Engineer: The target is a sulfotransferase family 2 domain-containing protein from Alteromonadaceae, possibly a single domain of it: MSNNLGVFGKKVVFIHIPKNAGTSVKSLLNSVKDNIHFDVISTSNELSFDDWLASFKFCIVRNPYDRAVSSYCYHVKSDYKGDLYKRYPNLKSMSFYDYLMLRKNNREFLLMPQVNFITRRDSDVGVNEILRLEQLQGDIKKLSKILGVELDLHHLNASPRTKDYKTFYTQETFDLVSEIYQEDLSRFNYSF

The starting design is a 64-residue minibinder: MSREELRRRLRRLYDQFFVFYARSDVDEKQELLKEFERIFEAYKNGDPEEFERLVEEFERRFGR

Computed backbone of the complex, before any changes:
Amino acid sequence: MSNNLGVFGKKVVFIHIPKNAGTSVKSLLNSVKDNIHFDVISTSNELSFDDWLASFKFCIVRNPYDRAVSSYCYHVKSDYKGDLYKRYPNLKSMSFYDYLMLRKNNREFLLMPQVNFITRRDSDVGVNEILRLEQLQGDIKKLSKILGVELDLHHLNASPRTKDYKTFYTQETFDLVSEIYQEDLSRFNYSF
Amino acid sequence: MSREELRRRLRRLYDQFFVFYARSDVDEKQELLKEFERIFEAYKNGDPEEFERLVEEFERRFGR
């Protein structure tokens, strides 16, 4: 039995941008019984052109200043012990500035700008809808209306945003994040 | 019109669709999605007469 909730009779695709509530949204979409086939795509370049045309695509974007702090807190303040920590064992003692410089200067560990996940190499097409983490409940309601399905919003109430992300910033880290993510700021109309 | 020609026209139409969609309110977005799906189905079915008819209707309805 196929799920025909997509515009093109195939599927609704969630393009998962790291640090932007991906687990909560996947959980939400799984709760819509048999009405959405969910595909997690880390970049738009993984779909063929026909598959891209045949799907309704959405992503969630986040304030880049908030997103950078979320990444820092995950790597430095949590029990994270993955590849970045294995390569840099002093990760847990880094300042926010040193962390940002480490990741900026190391392409394999760069937290990629969000625009990079929704731009096709062989086509200048975007996603159909861009949801914002900061108003996700309202944006999910709008998405539900566009798709003609009722998405259950109470599964979203447990995804906390980074509290007080502005307190992590100095002028230097502000300038650095602004430089790295200037296209995200412009494209998605974010400011500090 | 050949399958390849249909595909090239669909690619150009998708760029128009994206522009129309981005500027539209929720109700018009719903209509755009439905009509583009009909065009894509005609493309999939290899039905150039239906494809052409639907493309012309689409451009007339949303191009203004």

Where does it sit?

Analyst: Its first helix runs along the target's Phe49, Leu53 and the loop around Val125, while its second faces the target's Phe56, Lys145 and Ile146. All structures and outcomes here are model predictions, untested by experiment.

Engineer: What do Phe17→Tyr and Val19→Arg do in the binder's first helix?

Analyst: By the model, this mutant is more likely to bind. Phe17 only grazes the target's Asn128, whereas tyrosine, with its added hydroxyl, hydrogen-bonds to it. Neither residue at 19 makes a lasting contact. The pose also moves, pairing binder Asp15 with the target's Arg120, so the hydrogen bond may be only part of the gain. Both substitutions are kept.

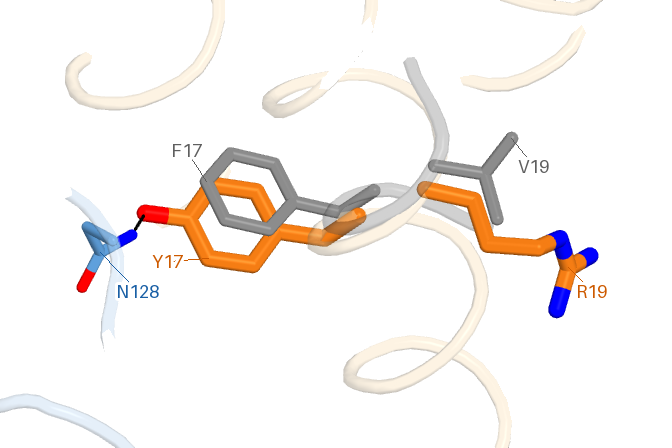
Phe17→Tyr and Val19→Arg with target Asn128; old side chains are gray, new ones orange and target residues blue. In every panel, a dashed line is a polar contact in that particular model; the text follows the consensus of the predictions, so the two can differ.

Engineer: And Arg11→Leu, Tyr14→Phe and Tyr21→His?

Analyst: Binding becomes far less likely, and the model cannot place the binder reliably. In the best design so far, Arg11 rests on the target's Phe49, while Tyr14 and Tyr21 hydrogen-bond to its Lys57 and Glu129. Removing both hydroxyls and a charge may be too much at once.

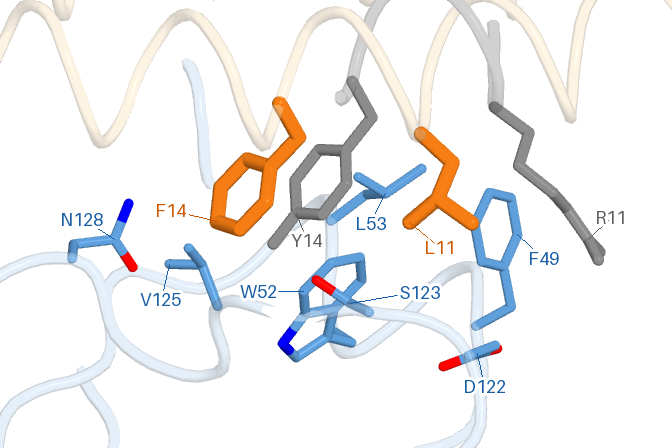
Tyr14→Phe and Arg11→Leu with target Phe49, Leu53 and Val125.

Engineer: What about Arg11→Ile with Tyr21→Phe?

Analyst: The model rates this pair less likely to bind. Ile11 still meets the target's Phe49, and Phe21 stays against its Phe56 and Asn128 but loses Glu129. Binder Asp15 also ends up near the target's Asp122, a like charge. Either substitution could be responsible.

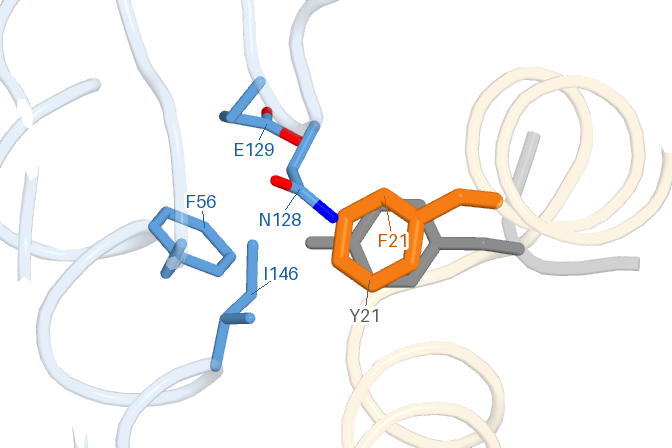
Tyr21→Phe with target Phe56, Asn128, Glu129 and Ile146.

Engineer: How do Tyr17→Lys, Phe18→Val and Asp27→Glu fare?

Analyst: They make predicted binding far less likely. Tyr17's hydrogen bond to the target's Asn128 goes, the small Val18 hardly reaches the loop that phenylalanine covers, and Glu27 fails to keep aspartate's salt bridge to the target's Lys145. All three contacts fade together, so none can be singled out.

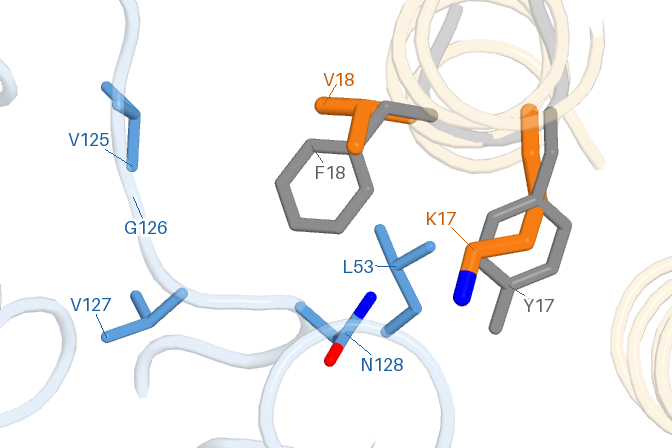
Phe18→Val and Tyr17→Lys with target Leu53 and the Val125 to Asn128 loop.

Engineer: What happens with Arg7→Lys, Phe18→Met and Glu28→Leu?

Analyst: The model finds binding more likely. Lys7 lies against the target's Phe49, as arginine does, and position 28 stays off the interface. Flexible Met18 settles on the target's Val125 and Asn128, leaving Gly126 and Val127. As the binder shifts, its Tyr14 reaches the target's Trp52, though the polar links from binder Asp15 and Tyr17 lapse. Methionine may fit the loop better, but that is an inference. All three carry forward.

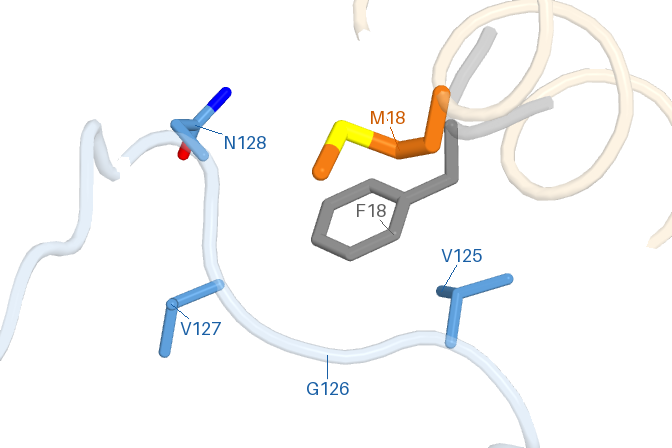
Phe18→Met with target Val125, Gly126, Val127 and Asn128.

Engineer: And Arg11→Asn with Lys29→Tyr?

Analyst: This mutant is far less likely to bind, with no dependable modelled pose. In the best design so far, Arg11 touches the target's Phe49 and hydrogen-bonds to its Asp122 backbone, while Lys29 forms a salt bridge with its Glu129. Asparagine probably lacks the reach, and tyrosine lacks the charge.

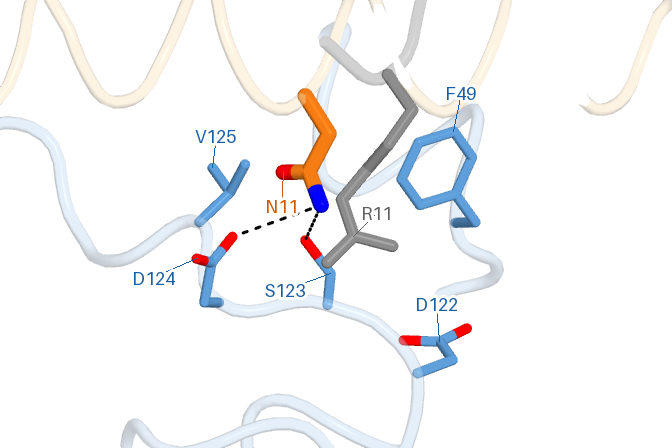
Arg11→Asn with target Phe49 and the Asp122 to Val125 loop.

Engineer: What does Gln30→His do alone, in the second helix?

Analyst: The predicted chance of binding stays about the same. Glutamine hydrogen-bonds to the target's backbone at Lys145 and Ile146, and histidine keeps the bond to Ile146. Another polar side chain apparently serves here, but Gln30 stays.

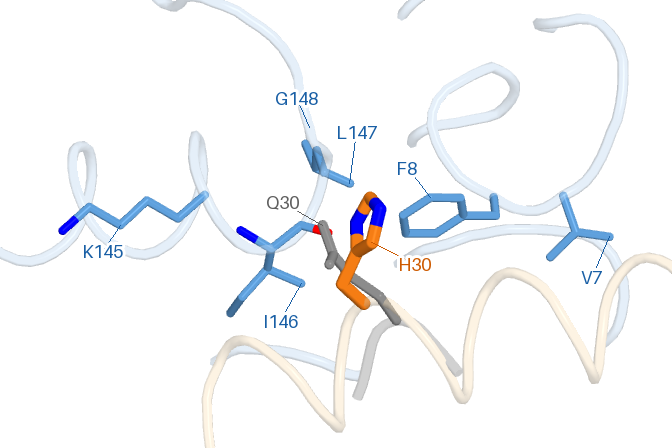
Gln30→His with target Lys145 and Ile146.

Engineer: How about Arg11→Ile, Val26→Leu and Gln30→Ile?

Analyst: By the model, binding is less likely. Leu26 keeps valine's contacts with the target's Lys145 and Ile146. The isoleucines touch its Phe49 and Ile146, but their hydrocarbon side chains cannot make the backbone hydrogen bonds that Arg11 and Gln30 supply. That may be the cost, although the pose changes too.

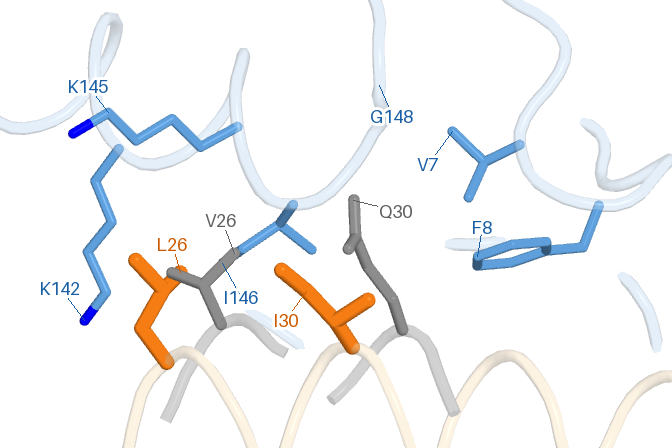
Gln30→Ile and Val26→Leu with target Lys142, Lys145 and Ile146.

Engineer: And Val26→Trp, Leu33→Ile and Phe40→Lys?

Analyst: The mutant is far less likely to bind, and the model settles on no clear placement. The original residues form a nonpolar strip, with Val26 on the target's Ile146, Leu33 on its Phe8 and Phe56, and Phe40 on its Leu53 and Ala54. Added bulk, altered branching or the new charge could each disrupt it.

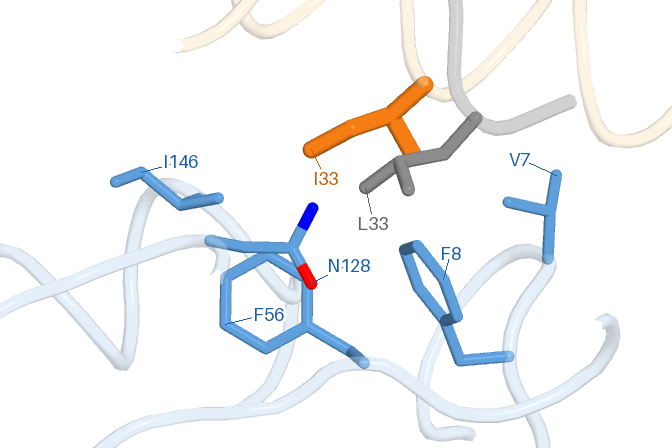
Leu33→Ile with target Phe8, Phe56 and Ile146.

Engineer: What comes of Asp15→Ala, Lys29→Gly and Glu41→Asp?

Analyst: The modelled likelihood of binding falls. Ala15 scarcely reaches the target's Val125, where aspartate rests, and Gly29 gives up the salt bridge to its Glu129. Glycine may also loosen the helix. Position 41 has no lasting target contact either way, making it the weakest suspect.

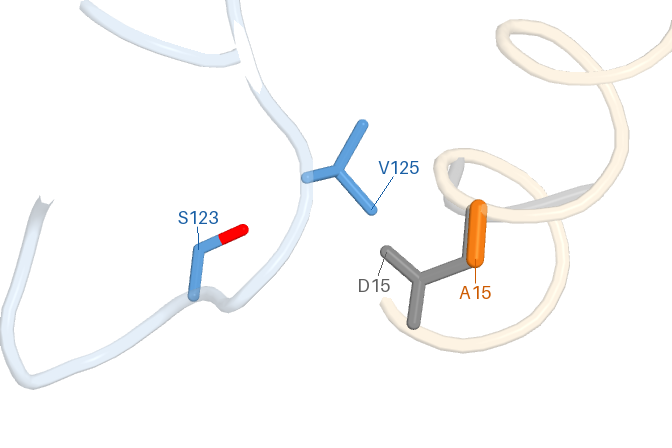
Asp15→Ala with target Ser123 and Val125.

Engineer: What about Phe36→Tyr?

Analyst: It is more likely to bind, by the model. Phenylalanine simply leans on the target's Leu53, whereas tyrosine hydrogen-bonds to that residue's backbone. The binder repositions, restoring the links from its Asp15 and Tyr17 to the target's Arg120 and Asn128, while losing some packing on the target's Trp52 and Val125. The gain belongs to this one substitution, plausibly through the new bond and the shift together, and it is kept.

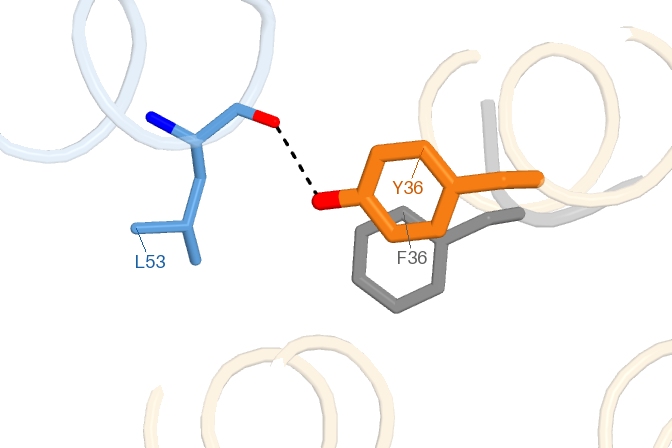
Phe36→Tyr with target Leu53.

Engineer: And Tyr21→Phe by itself?

Analyst: The model sees little difference in the likelihood of binding. The ring loses its hydrogen bond to the target's Glu129, but stays on Phe56 and Asn128 and picks up Ile146. The hydroxyl seems dispensable here, which casts suspicion on Arg11→Ile in the earlier pair, though that was a different background. Tyr21 remains.

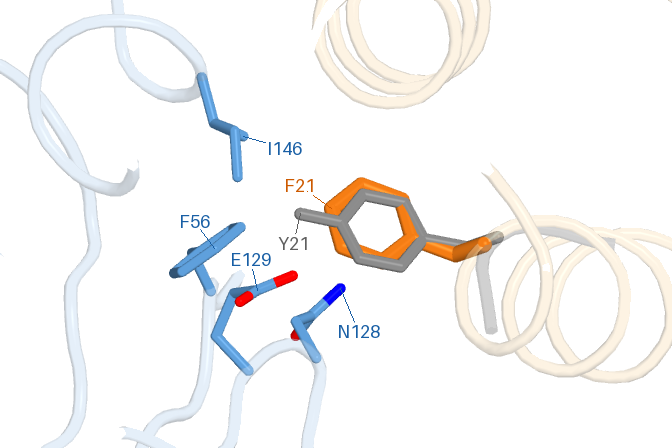
Tyr21→Phe with target Phe56, Asn128, Glu129 and Ile146.

Engineer: How do Lys7→Val, Tyr17→Ser and Glu37→Tyr compare?

Analyst: They leave the binder less likely to bind, by the model. Val7 still touches the target's Phe49, but Ser17 appears too short for its Asn128. Tyr37 trades a salt bridge with the target's Lys10 for broader packing and a hydrogen bond to its Ala54 backbone. Those new contacts evidently do not make up for the losses.

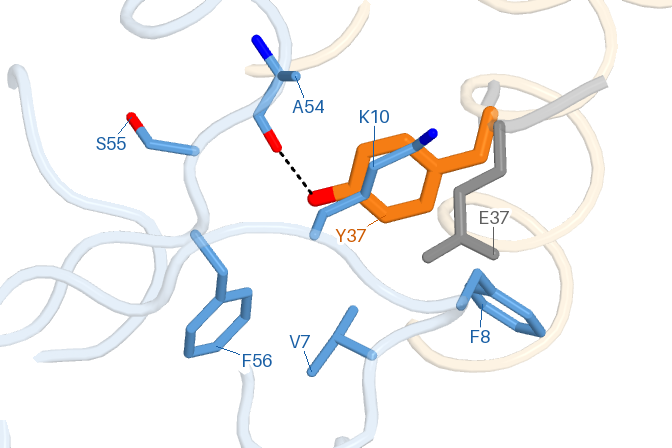
Glu37→Tyr with target Val7, Phe8, Lys10 and Ala54.

Engineer: What of Met18→His, Gln30→Ala and Phe40→Lys?

Analyst: Predicted binding becomes less likely. His18 hydrogen-bonds to the target's Asn128 and Leu53 backbone, and Lys40 to its Ala54 backbone. However, Ala30 loses glutamine's bond to the target's Lys145 backbone, Phe40's packing disappears, and the shifted pose lifts binder Leu10 off the target's Phe49 and Leu53. The new polar contacts seem a poor exchange for that nonpolar cover.

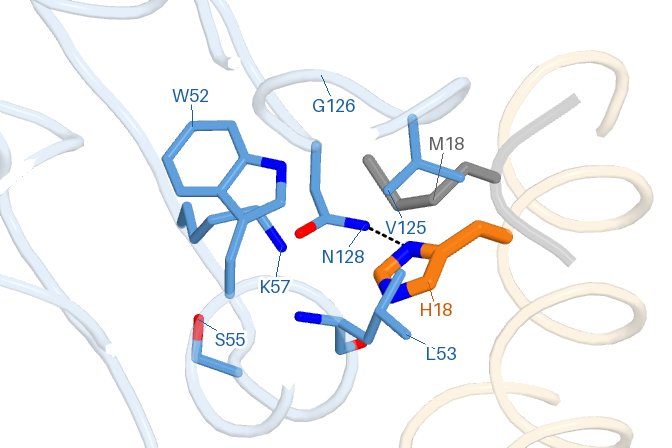
Met18→His with target Leu53, Val125 and Asn128.

Engineer: And Asp15→Ser, Tyr21→Ile and Lys29→Asp?

Analyst: Binding is far less likely, and the model offers no trustworthy pose. These substitutions remove the salt bridges to the target's Arg120 and Glu129, along with the ring against its Phe56. Asp29 would also face that glutamate with a like charge, so repulsion may contribute.

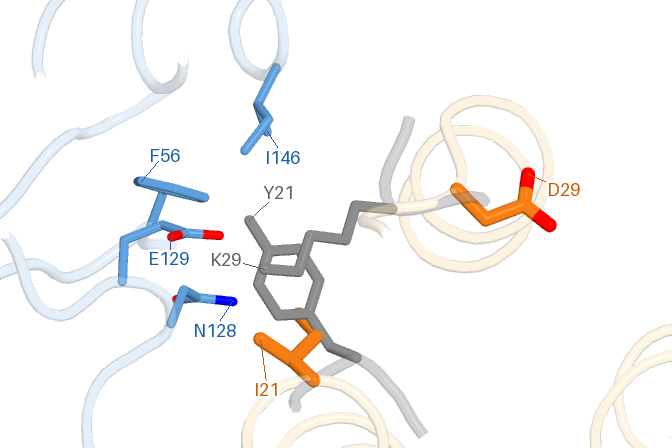
Tyr21→Ile and Lys29→Asp, overlaid on the earlier design's pose, with target Phe56 and Glu129.

Engineer: What do Ala22→Pro and Leu33→Tyr do?

Analyst: The mutant is about as likely to bind as the best design so far, by the model. Position 22 has no lasting target contact with either residue. Tyr33 keeps leucine's contacts with the target's Phe56 and Ile146 and adds Leu147, so a ring seems to fit without clear benefit. Neither is adopted.

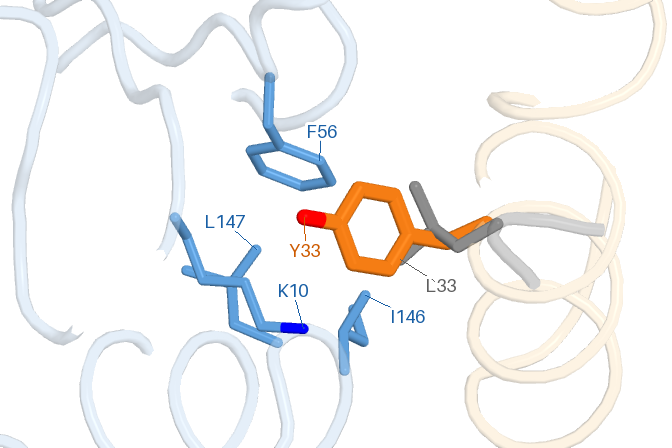
Leu33→Tyr with target Phe56, Ile146 and Leu147.

Engineer: Which design is best overall?

Analyst: The one carrying Arg7→Lys, Phe17→Tyr, Phe18→Met, Val19→Arg, Glu28→Leu and Phe36→Tyr. By the model, it is far more likely to bind than the starting design, and its interface is confidently placed. Here Arg19 also forms a salt bridge with the target's Asp124.

Its sequence is: MSREELKRRLRRLYDQYMRFYARSDVDLKQELLKEYERIFEAYKNGDPEEFERLVEEFERRFGR

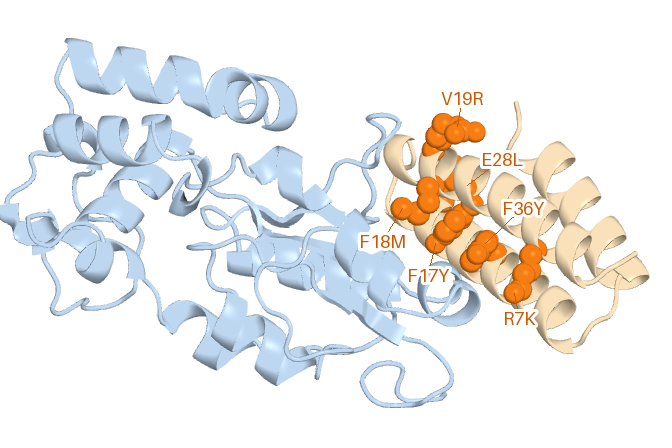
The final complex, with the target pale blue, the binder pale orange and side chains differing from the start as orange spheres.

Engineer: So what does this target want from a binder?

Analyst: The predictions favor nonpolar cover edged with well-placed polar groups. Binder Leu10, Tyr14 and Phe40 cover the target's Phe49, Leu53 and Ala54 patch. A ring at 21 and leucine or tyrosine at 33 suit its Phe56, with Val26 against its Ile146 and Met18 along its loop.

Among the polar groups, Tyr36, bonding to the target's Leu53 backbone, has the clearest support. The predictions also favor Tyr17 for the target's Asn128, glutamine or histidine at 30 for the backbone around its Ile146, and Asp15 and Lys29 opposite its Arg120 and Glu129.

They argue against replacing binder Arg11 or Lys29, shrinking 15, 17 or 18, making 30 nonpolar, or putting lysine at 40. Those warnings come from combined substitutions, so each is tentative on its own.